# Fitting an antibody to the TpbA phosphatase domain

How does an antibody grip a surface where oily side chains sit among charged ones? This site on the tyrosine phosphatase domain of Pseudomonas aeruginosa TpbA mixes leucines, valines and a tryptophan with arginines and acidic residues, which are costly to pull out of water.

Target sequence: DPSINLYRMSPTLYRSALPNAQSVALLQRLQVKTVVSFIKDDDRAWLGQAPVRVVSLPTHADRVDDAEVLSVLRQLQAAEREGPVLMHCKHGNNRTGLFAAMYRIVVQGWDKQAALEEMQRGGFGDEDDMRDASAYVRGADVDGL

Starting antibody Fv: VH: QVQLQESGPGLVKPSETLSLTCTVSGFSMSFGSNHWVRQAPGKGLEWLGVIFFIGLAYYNTPFTSRLTISVDTSKNQFSLKLSSVTAADTAVYYCARFSASLKFHWGQGTLVTVSS VL: EIVLTQSPDFQSVTPKEKVTITCRASQSIISLLHWYQQKPDQSPKLLIKHATTLQSGIPSRFSGSGSGTDFTLTINSLEAEDAATYYCQQAYNYPGTFGQGTKLEIK

All structures and outcomes here are computed predictions, with no lab measurement behind them. H: and L: mark the antibody's heavy and light chains, and unprefixed residues belong to the target. Numbering is sequential along each chain, with no antibody scheme applied.

At the start, H:Phe31 and the second heavy-chain loop, CDR-H2, lie against the helix carrying Arg74 and Arg81, while the light chain gathers around Trp110. Each round makes one replacement in the best design so far.

## Round 1: H:p.Leu56Tyr

Under H:p.Leu56Tyr, interaction with the target is predicted to be strongly disfavoured. The leucine rests against Glu80 and Arg81, whose side chains have hydrocarbon stems beneath their charged tips. With tyrosine, the antibody cannot be placed reliably, so crowding by the ring is only a guess. Leucine stays.

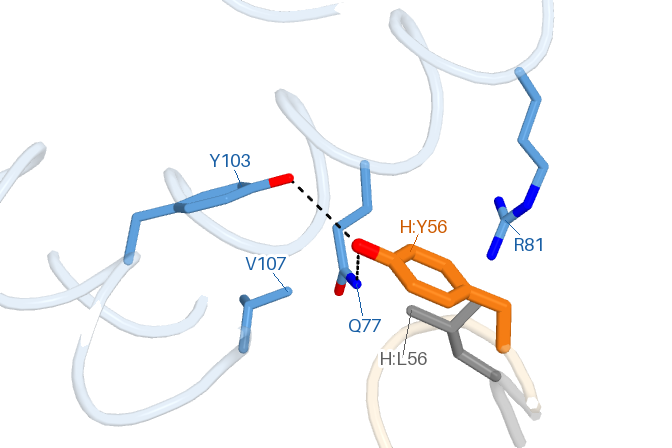
H:p.Leu56Tyr, with the old binder laid onto the new pose, shows the old side chain in gray, the new in orange and target Gln77, Arg81, Tyr103 and Val107 in blue. Each close-up shows one of several predicted models, with close polar atoms joined by dashes; some don't hold up in repeat predictions, and the text doesn't count them.

## Round 2: L:p.Ala91Phe

The predicted interface with L:p.Ala91Phe is about as good as that of the best design so far. Alanine hydrogen-bonds to Trp110 through its backbone, whereas phenylalanine only grazes Gln108 and Gly109. New packing elsewhere, including H:Phe53 against Arg74, may offset the lost bond. Alanine is retained.

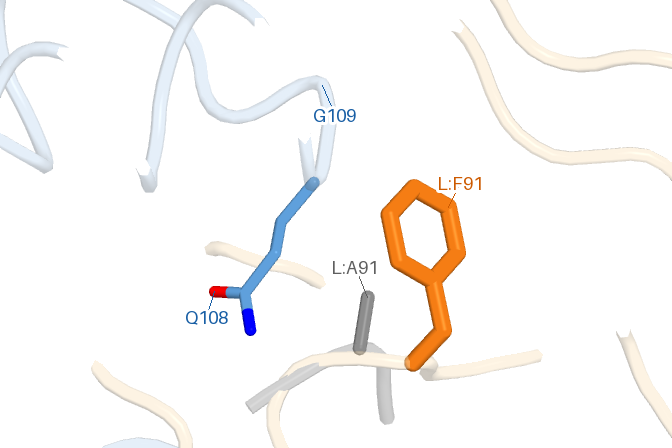
L:p.Ala91Phe beside target Gln108 and Gly109.

## Round 3: H:p.Gly55Tyr

There is reason to expect that H:p.Gly55Tyr makes binding much weaker. Glycine only brushes Arg81, and the variant yields no trustworthy complex to inspect. CDR-H2 may need glycine's backbone flexibility here, or may lack room for a ring. Glycine remains.

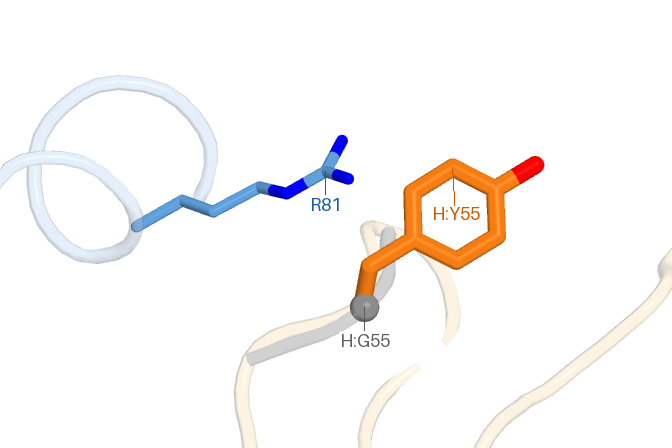
H:p.Gly55Tyr next to target Arg81.

## Round 4: H:p.Tyr58Phe

With H:p.Tyr58Phe, predicted binding improves on the best design so far. Removing the hydroxyl gives up hydrogen bonds to Ser10, Thr12 and Glu80, but the ring still lies against Ser10, Pro11 and Thr12. Elsewhere, H:Gly32 gains a backbone hydrogen bond with Val106. The hydroxyl's bonds may not have repaid the cost of stripping away its water. Phenylalanine is carried forward.

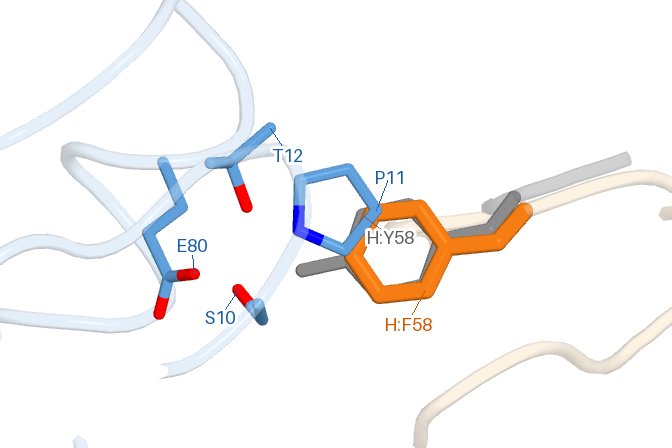
H:p.Tyr58Phe with target Ser10, Pro11, Thr12 and Glu80.

## Round 5: L:p.Tyr92Lys

Under L:p.Tyr92Lys, the modelled interaction is slightly disfavoured. Both residues lean on Trp110, but a flexible, charged lysine is plausibly a poorer partner for the indole than a flat ring. The bond between H:Gly32 and Val106 also disappears. Tyrosine stays.

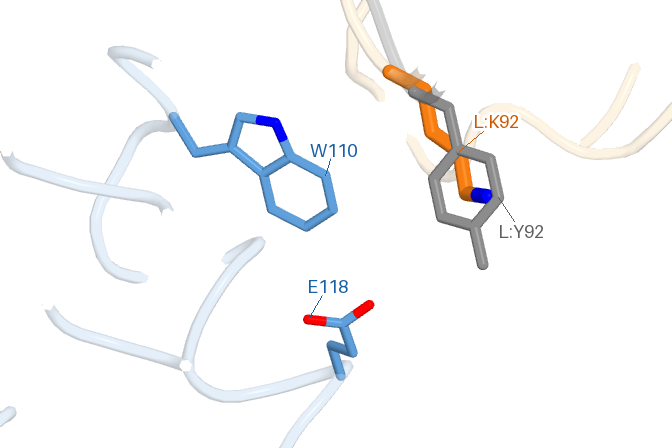
L:p.Tyr92Lys near target Trp110 and Glu118.

## Round 6: H:p.Ile54Glu

The computed interface for H:p.Ile54Glu roughly equals that of the best design so far. Glutamate keeps isoleucine's contact with Gln77 and its backbone hydrogen bond to Arg81, while trading packing against Arg81 for a salt bridge with Arg74. Surface salt bridges compete with water, which may explain the lack of benefit. The replacement is not kept.

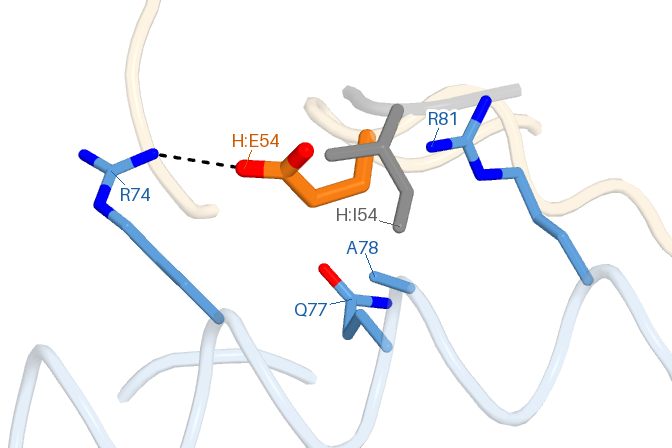
H:p.Ile54Glu among target Arg74, Gln77, Ala78 and Arg81.

## Round 7: H:p.Leu56Asn

H:p.Leu56Asn is expected to make binding far weaker. Leucine's packing against Glu80 and Arg81 gives way to glancing contacts with them and their neighbours. Asparagine is close to leucine in shape but polar, suggesting that this spot needs a nonpolar surface. A new hydrogen bond from H:Ser30 to Arg74 does not rescue it, and leucine stays.

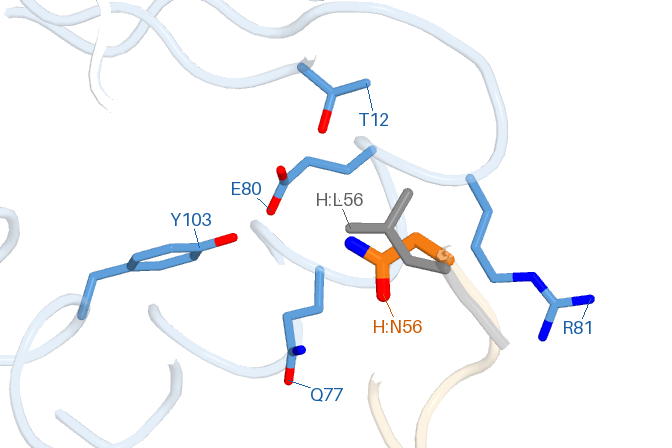
H:p.Leu56Asn with target Thr12, Gln77, Glu80, Arg81 and Tyr103.

## Round 8: H:p.Ile54Leu

For H:p.Ile54Leu, modelled binding improves relative to the best design so far. The backbone bond to Arg81 survives, although isoleucine's packing against Gln77 and Arg81 goes. H:Phe52 regains contact with Gln77, while H:Gly32 loses its bond with Val106. Moving the side chain's branch point may let the loop settle differently, but the contacts do not clearly explain the gain. Leucine is adopted.

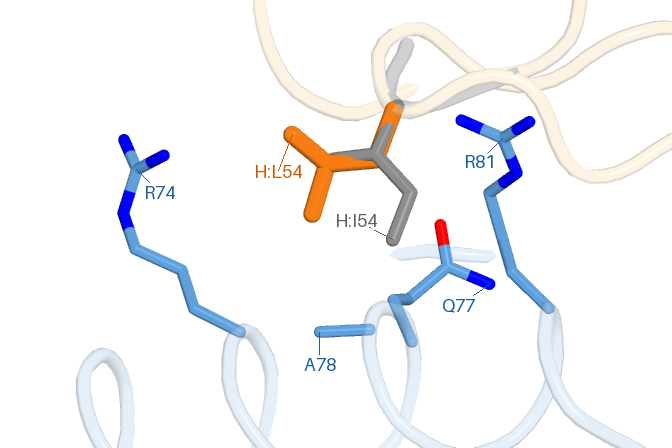
H:p.Ile54Leu beside target Arg74, Gln77, Ala78 and Arg81.

## Round 9: L:p.Leu32Pro

Under L:p.Leu32Pro, the predicted interaction is essentially unaffected. Proline touches Trp110 as leucine does. The heavy chain gains hydrogen bonds to the backbone of Val106, Val107 and Gln108, while L:Ile30 and L:Ala91 lose their hold on Trp110. These shifts may cancel, and proline is set aside.

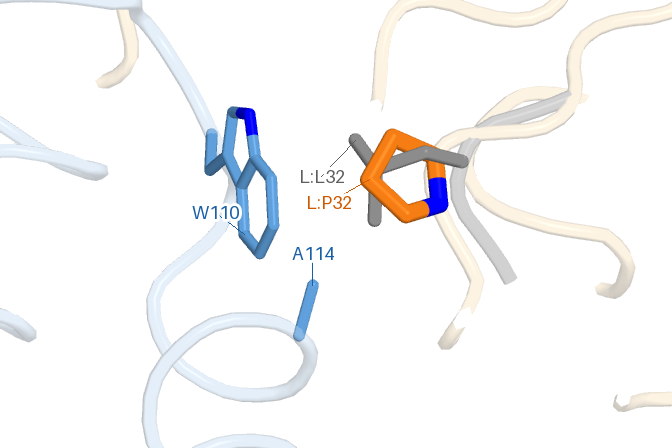
L:p.Leu32Pro near target Trp110 and Ala114.

## Round 10: H:p.Leu54Thr

The modelled interface with H:p.Leu54Thr is on a par with that of the best design so far. Threonine preserves the backbone bond to Arg81 and adds both packing and a hydrogen bond with Gln77. However, H:Leu56 slips off Arg81, perhaps cancelling the benefit. The design keeps leucine.

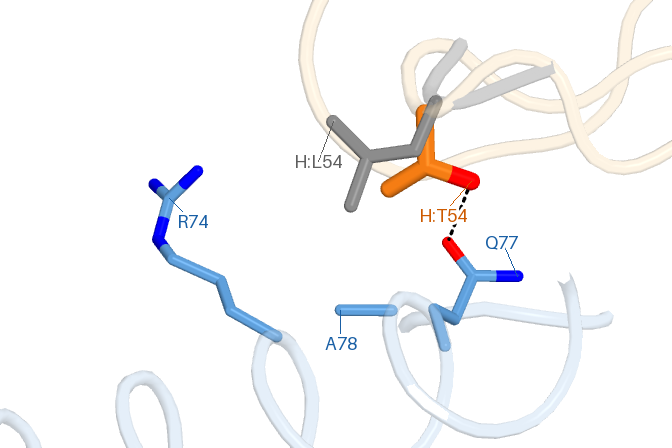
H:p.Leu54Thr with target Arg74, Gln77 and Ala78.

## Round 11: H:p.Leu56His

There is reason to expect weaker binding from H:p.Leu56His. Histidine meets Glu80 and Arg81 as leucine does, and reaches Gln77 too, but H:Phe52 loses its contact with that glutamine. Together with tyrosine and asparagine, this polar ring suggests that the position prefers a moderately sized aliphatic side chain. Leucine remains.

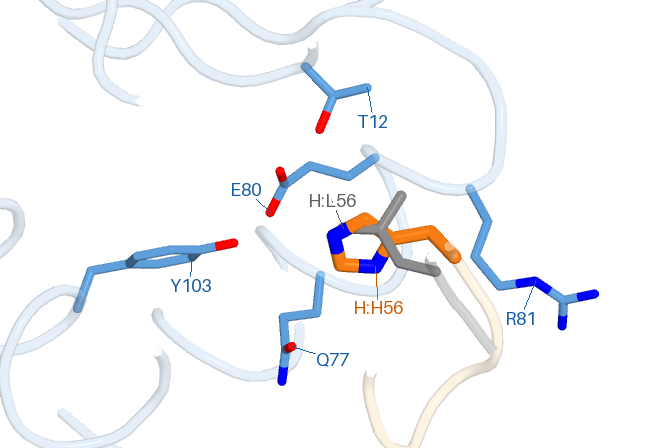
H:p.Leu56His among target Thr12, Gln77, Glu80, Arg81 and Tyr103.

## Round 12: L:p.Leu32Val

With L:p.Leu32Val, predicted binding improves slightly. Valine maintains leucine's contact with Trp110, while L:Ile30 now reaches Glu118 and L:Ser31 hydrogen-bonds to Glu117. The bond between H:Gly32 and Val106 returns. A shorter side chain may let this loop sit closer, without the losses at Trp110 seen with proline. Valine is carried forward.

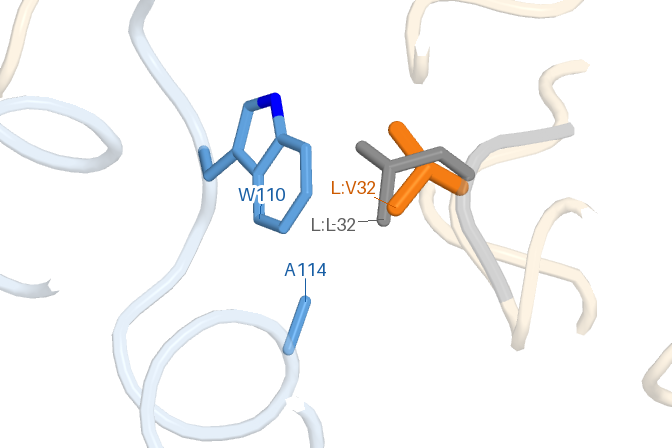
L:p.Leu32Val beside target Trp110 and Ala114.

## Round 13: L:p.Ile30Tyr

Under L:p.Ile30Tyr, the computed interaction is about unchanged. Isoleucine sits against Trp110 and Glu118, whereas tyrosine merely skims Tyr7, Glu117, Glu118, Arg121 and Gly122. A new hydrogen bond from H:Ser101 to Asp143 may compensate, or the original packing may matter little. Isoleucine stays.

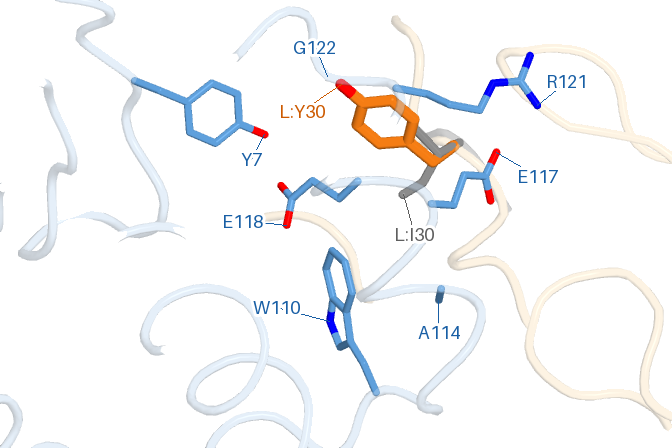
L:p.Ile30Tyr with target Tyr7, Trp110, Glu117, Glu118 and Arg121.

## Round 14: H:p.Phe52Trp

The predicted interface for H:p.Phe52Trp is far worse than that of the best design so far. Tryptophan keeps phenylalanine's contacts with Gln77 and Val107 and adds Tyr103 and Gln108. Meanwhile, H:Phe31 loses Leu73 and Val107, and H:Phe58 loses Ser10. The larger ring seems to win its contacts by displacing its neighbours, and it is dropped.

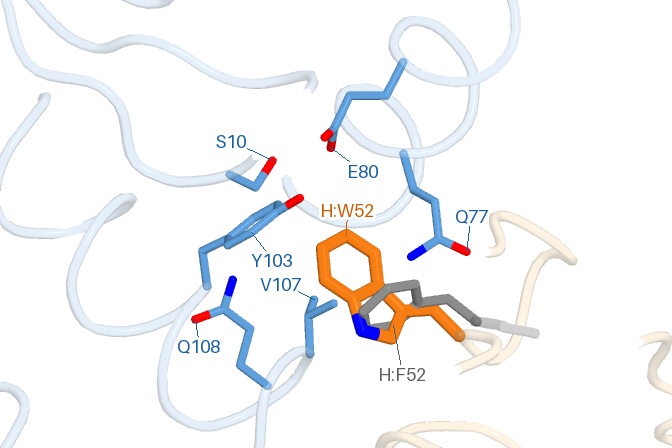
H:p.Phe52Trp among target Ser10, Gln77, Glu80, Tyr103, Val107 and Gln108.

## Round 15: H:p.Phe52Tyr

H:p.Phe52Tyr is expected to weaken binding slightly. Either ring lies against Gln77 and Val107, but tyrosine's hydroxyl gains no hydrogen bond to the target. Contacts shift elsewhere, and the bond between H:Gly32 and Val106 is lost. This fits a snug site where a small addition costs less than a large one. Phenylalanine stays.

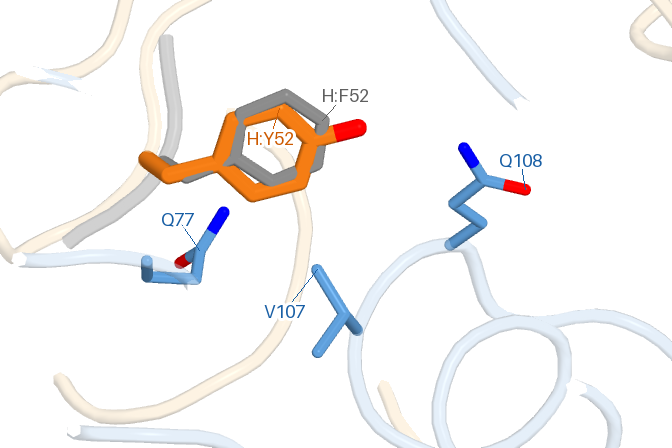
H:p.Phe52Tyr near target Gln77, Val107 and Gln108.

## Round 16: H:p.Phe53Trp

For H:p.Phe53Trp, modelled binding persists about unchanged. Phenylalanine only brushes Arg74 and Gln77, and tryptophan finds no lasting contact. This side chain probably faces mostly into solvent, where extra bulk matters little. The replacement is not kept.

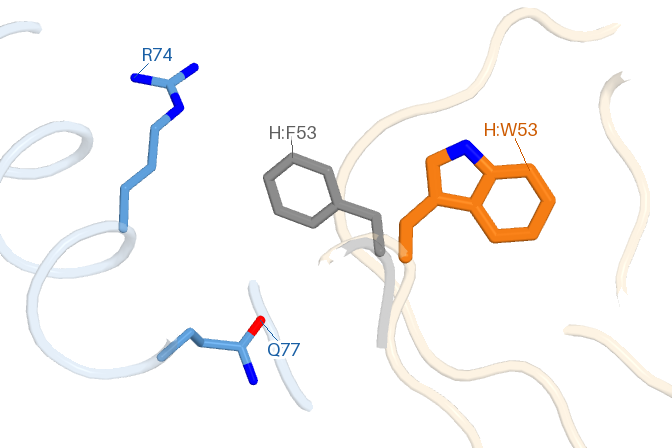
H:p.Phe53Trp beside target Arg74 and Gln77.

## The resulting design: H:p.Ile54Leu/H:p.Tyr58Phe/L:p.Leu32Val

The best design overall carries these three replacements. It ranks far above the start, and its interface is predicted with confidence.

Final sequence: VH: QVQLQESGPGLVKPSETLSLTCTVSGFSMSFGSNHWVRQAPGKGLEWLGVIFFLGLAFYNTPFTSRLTISVDTSKNQFSLKLSSVTAADTAVYYCARFSASLKFHWGQGTLVTVSS VL: EIVLTQSPDFQSVTPKEKVTITCRASQSIISVLHWYQQKPDQSPKLLIKHATTLQSGIPSRFSGSGSGTDFTLTINSLEAEDAATYYCQQAYNYPGTFGQGTKLEIK

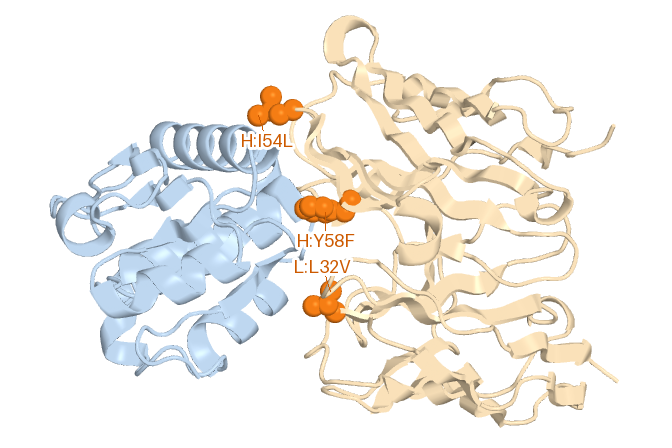
The whole final complex, with the target in pale blue, the antibody in pale orange and side chains that differ from the start as orange spheres.

## What this target wants from a binder

The predictions favour well-fitted nonpolar side chains, even beside charged target residues. In CDR-H2, that means H:Phe52 against Gln77 and Val107, H:Leu56 against Glu80 and Arg81, and H:Phe58, without a hydroxyl, on the loop around Pro11. H:Phe31, never varied, covers the neighbouring patch of Leu73, Val106 and Val107. Heavy-chain position 54 is more forgiving: leucine beats isoleucine, polar residues are tolerated, and every version keeps the backbone bond to Arg81.

On the light chain, the favoured arrangement surrounds Trp110 with a compact L:Val32 and an aromatic L:Tyr92, both mild preferences. L:His50 also touches that tryptophan and hydrogen-bonds to Asp111.

The predictions argue against enlarging H:Phe52, putting a bulky ring in place of H:Gly55, or making H:Leu56 polar or aromatic. Larger aromatics at H:Phe53, L:Ile30 and L:Ala91 bring no predicted gain, and any new contact needs weighing against what its neighbours lose.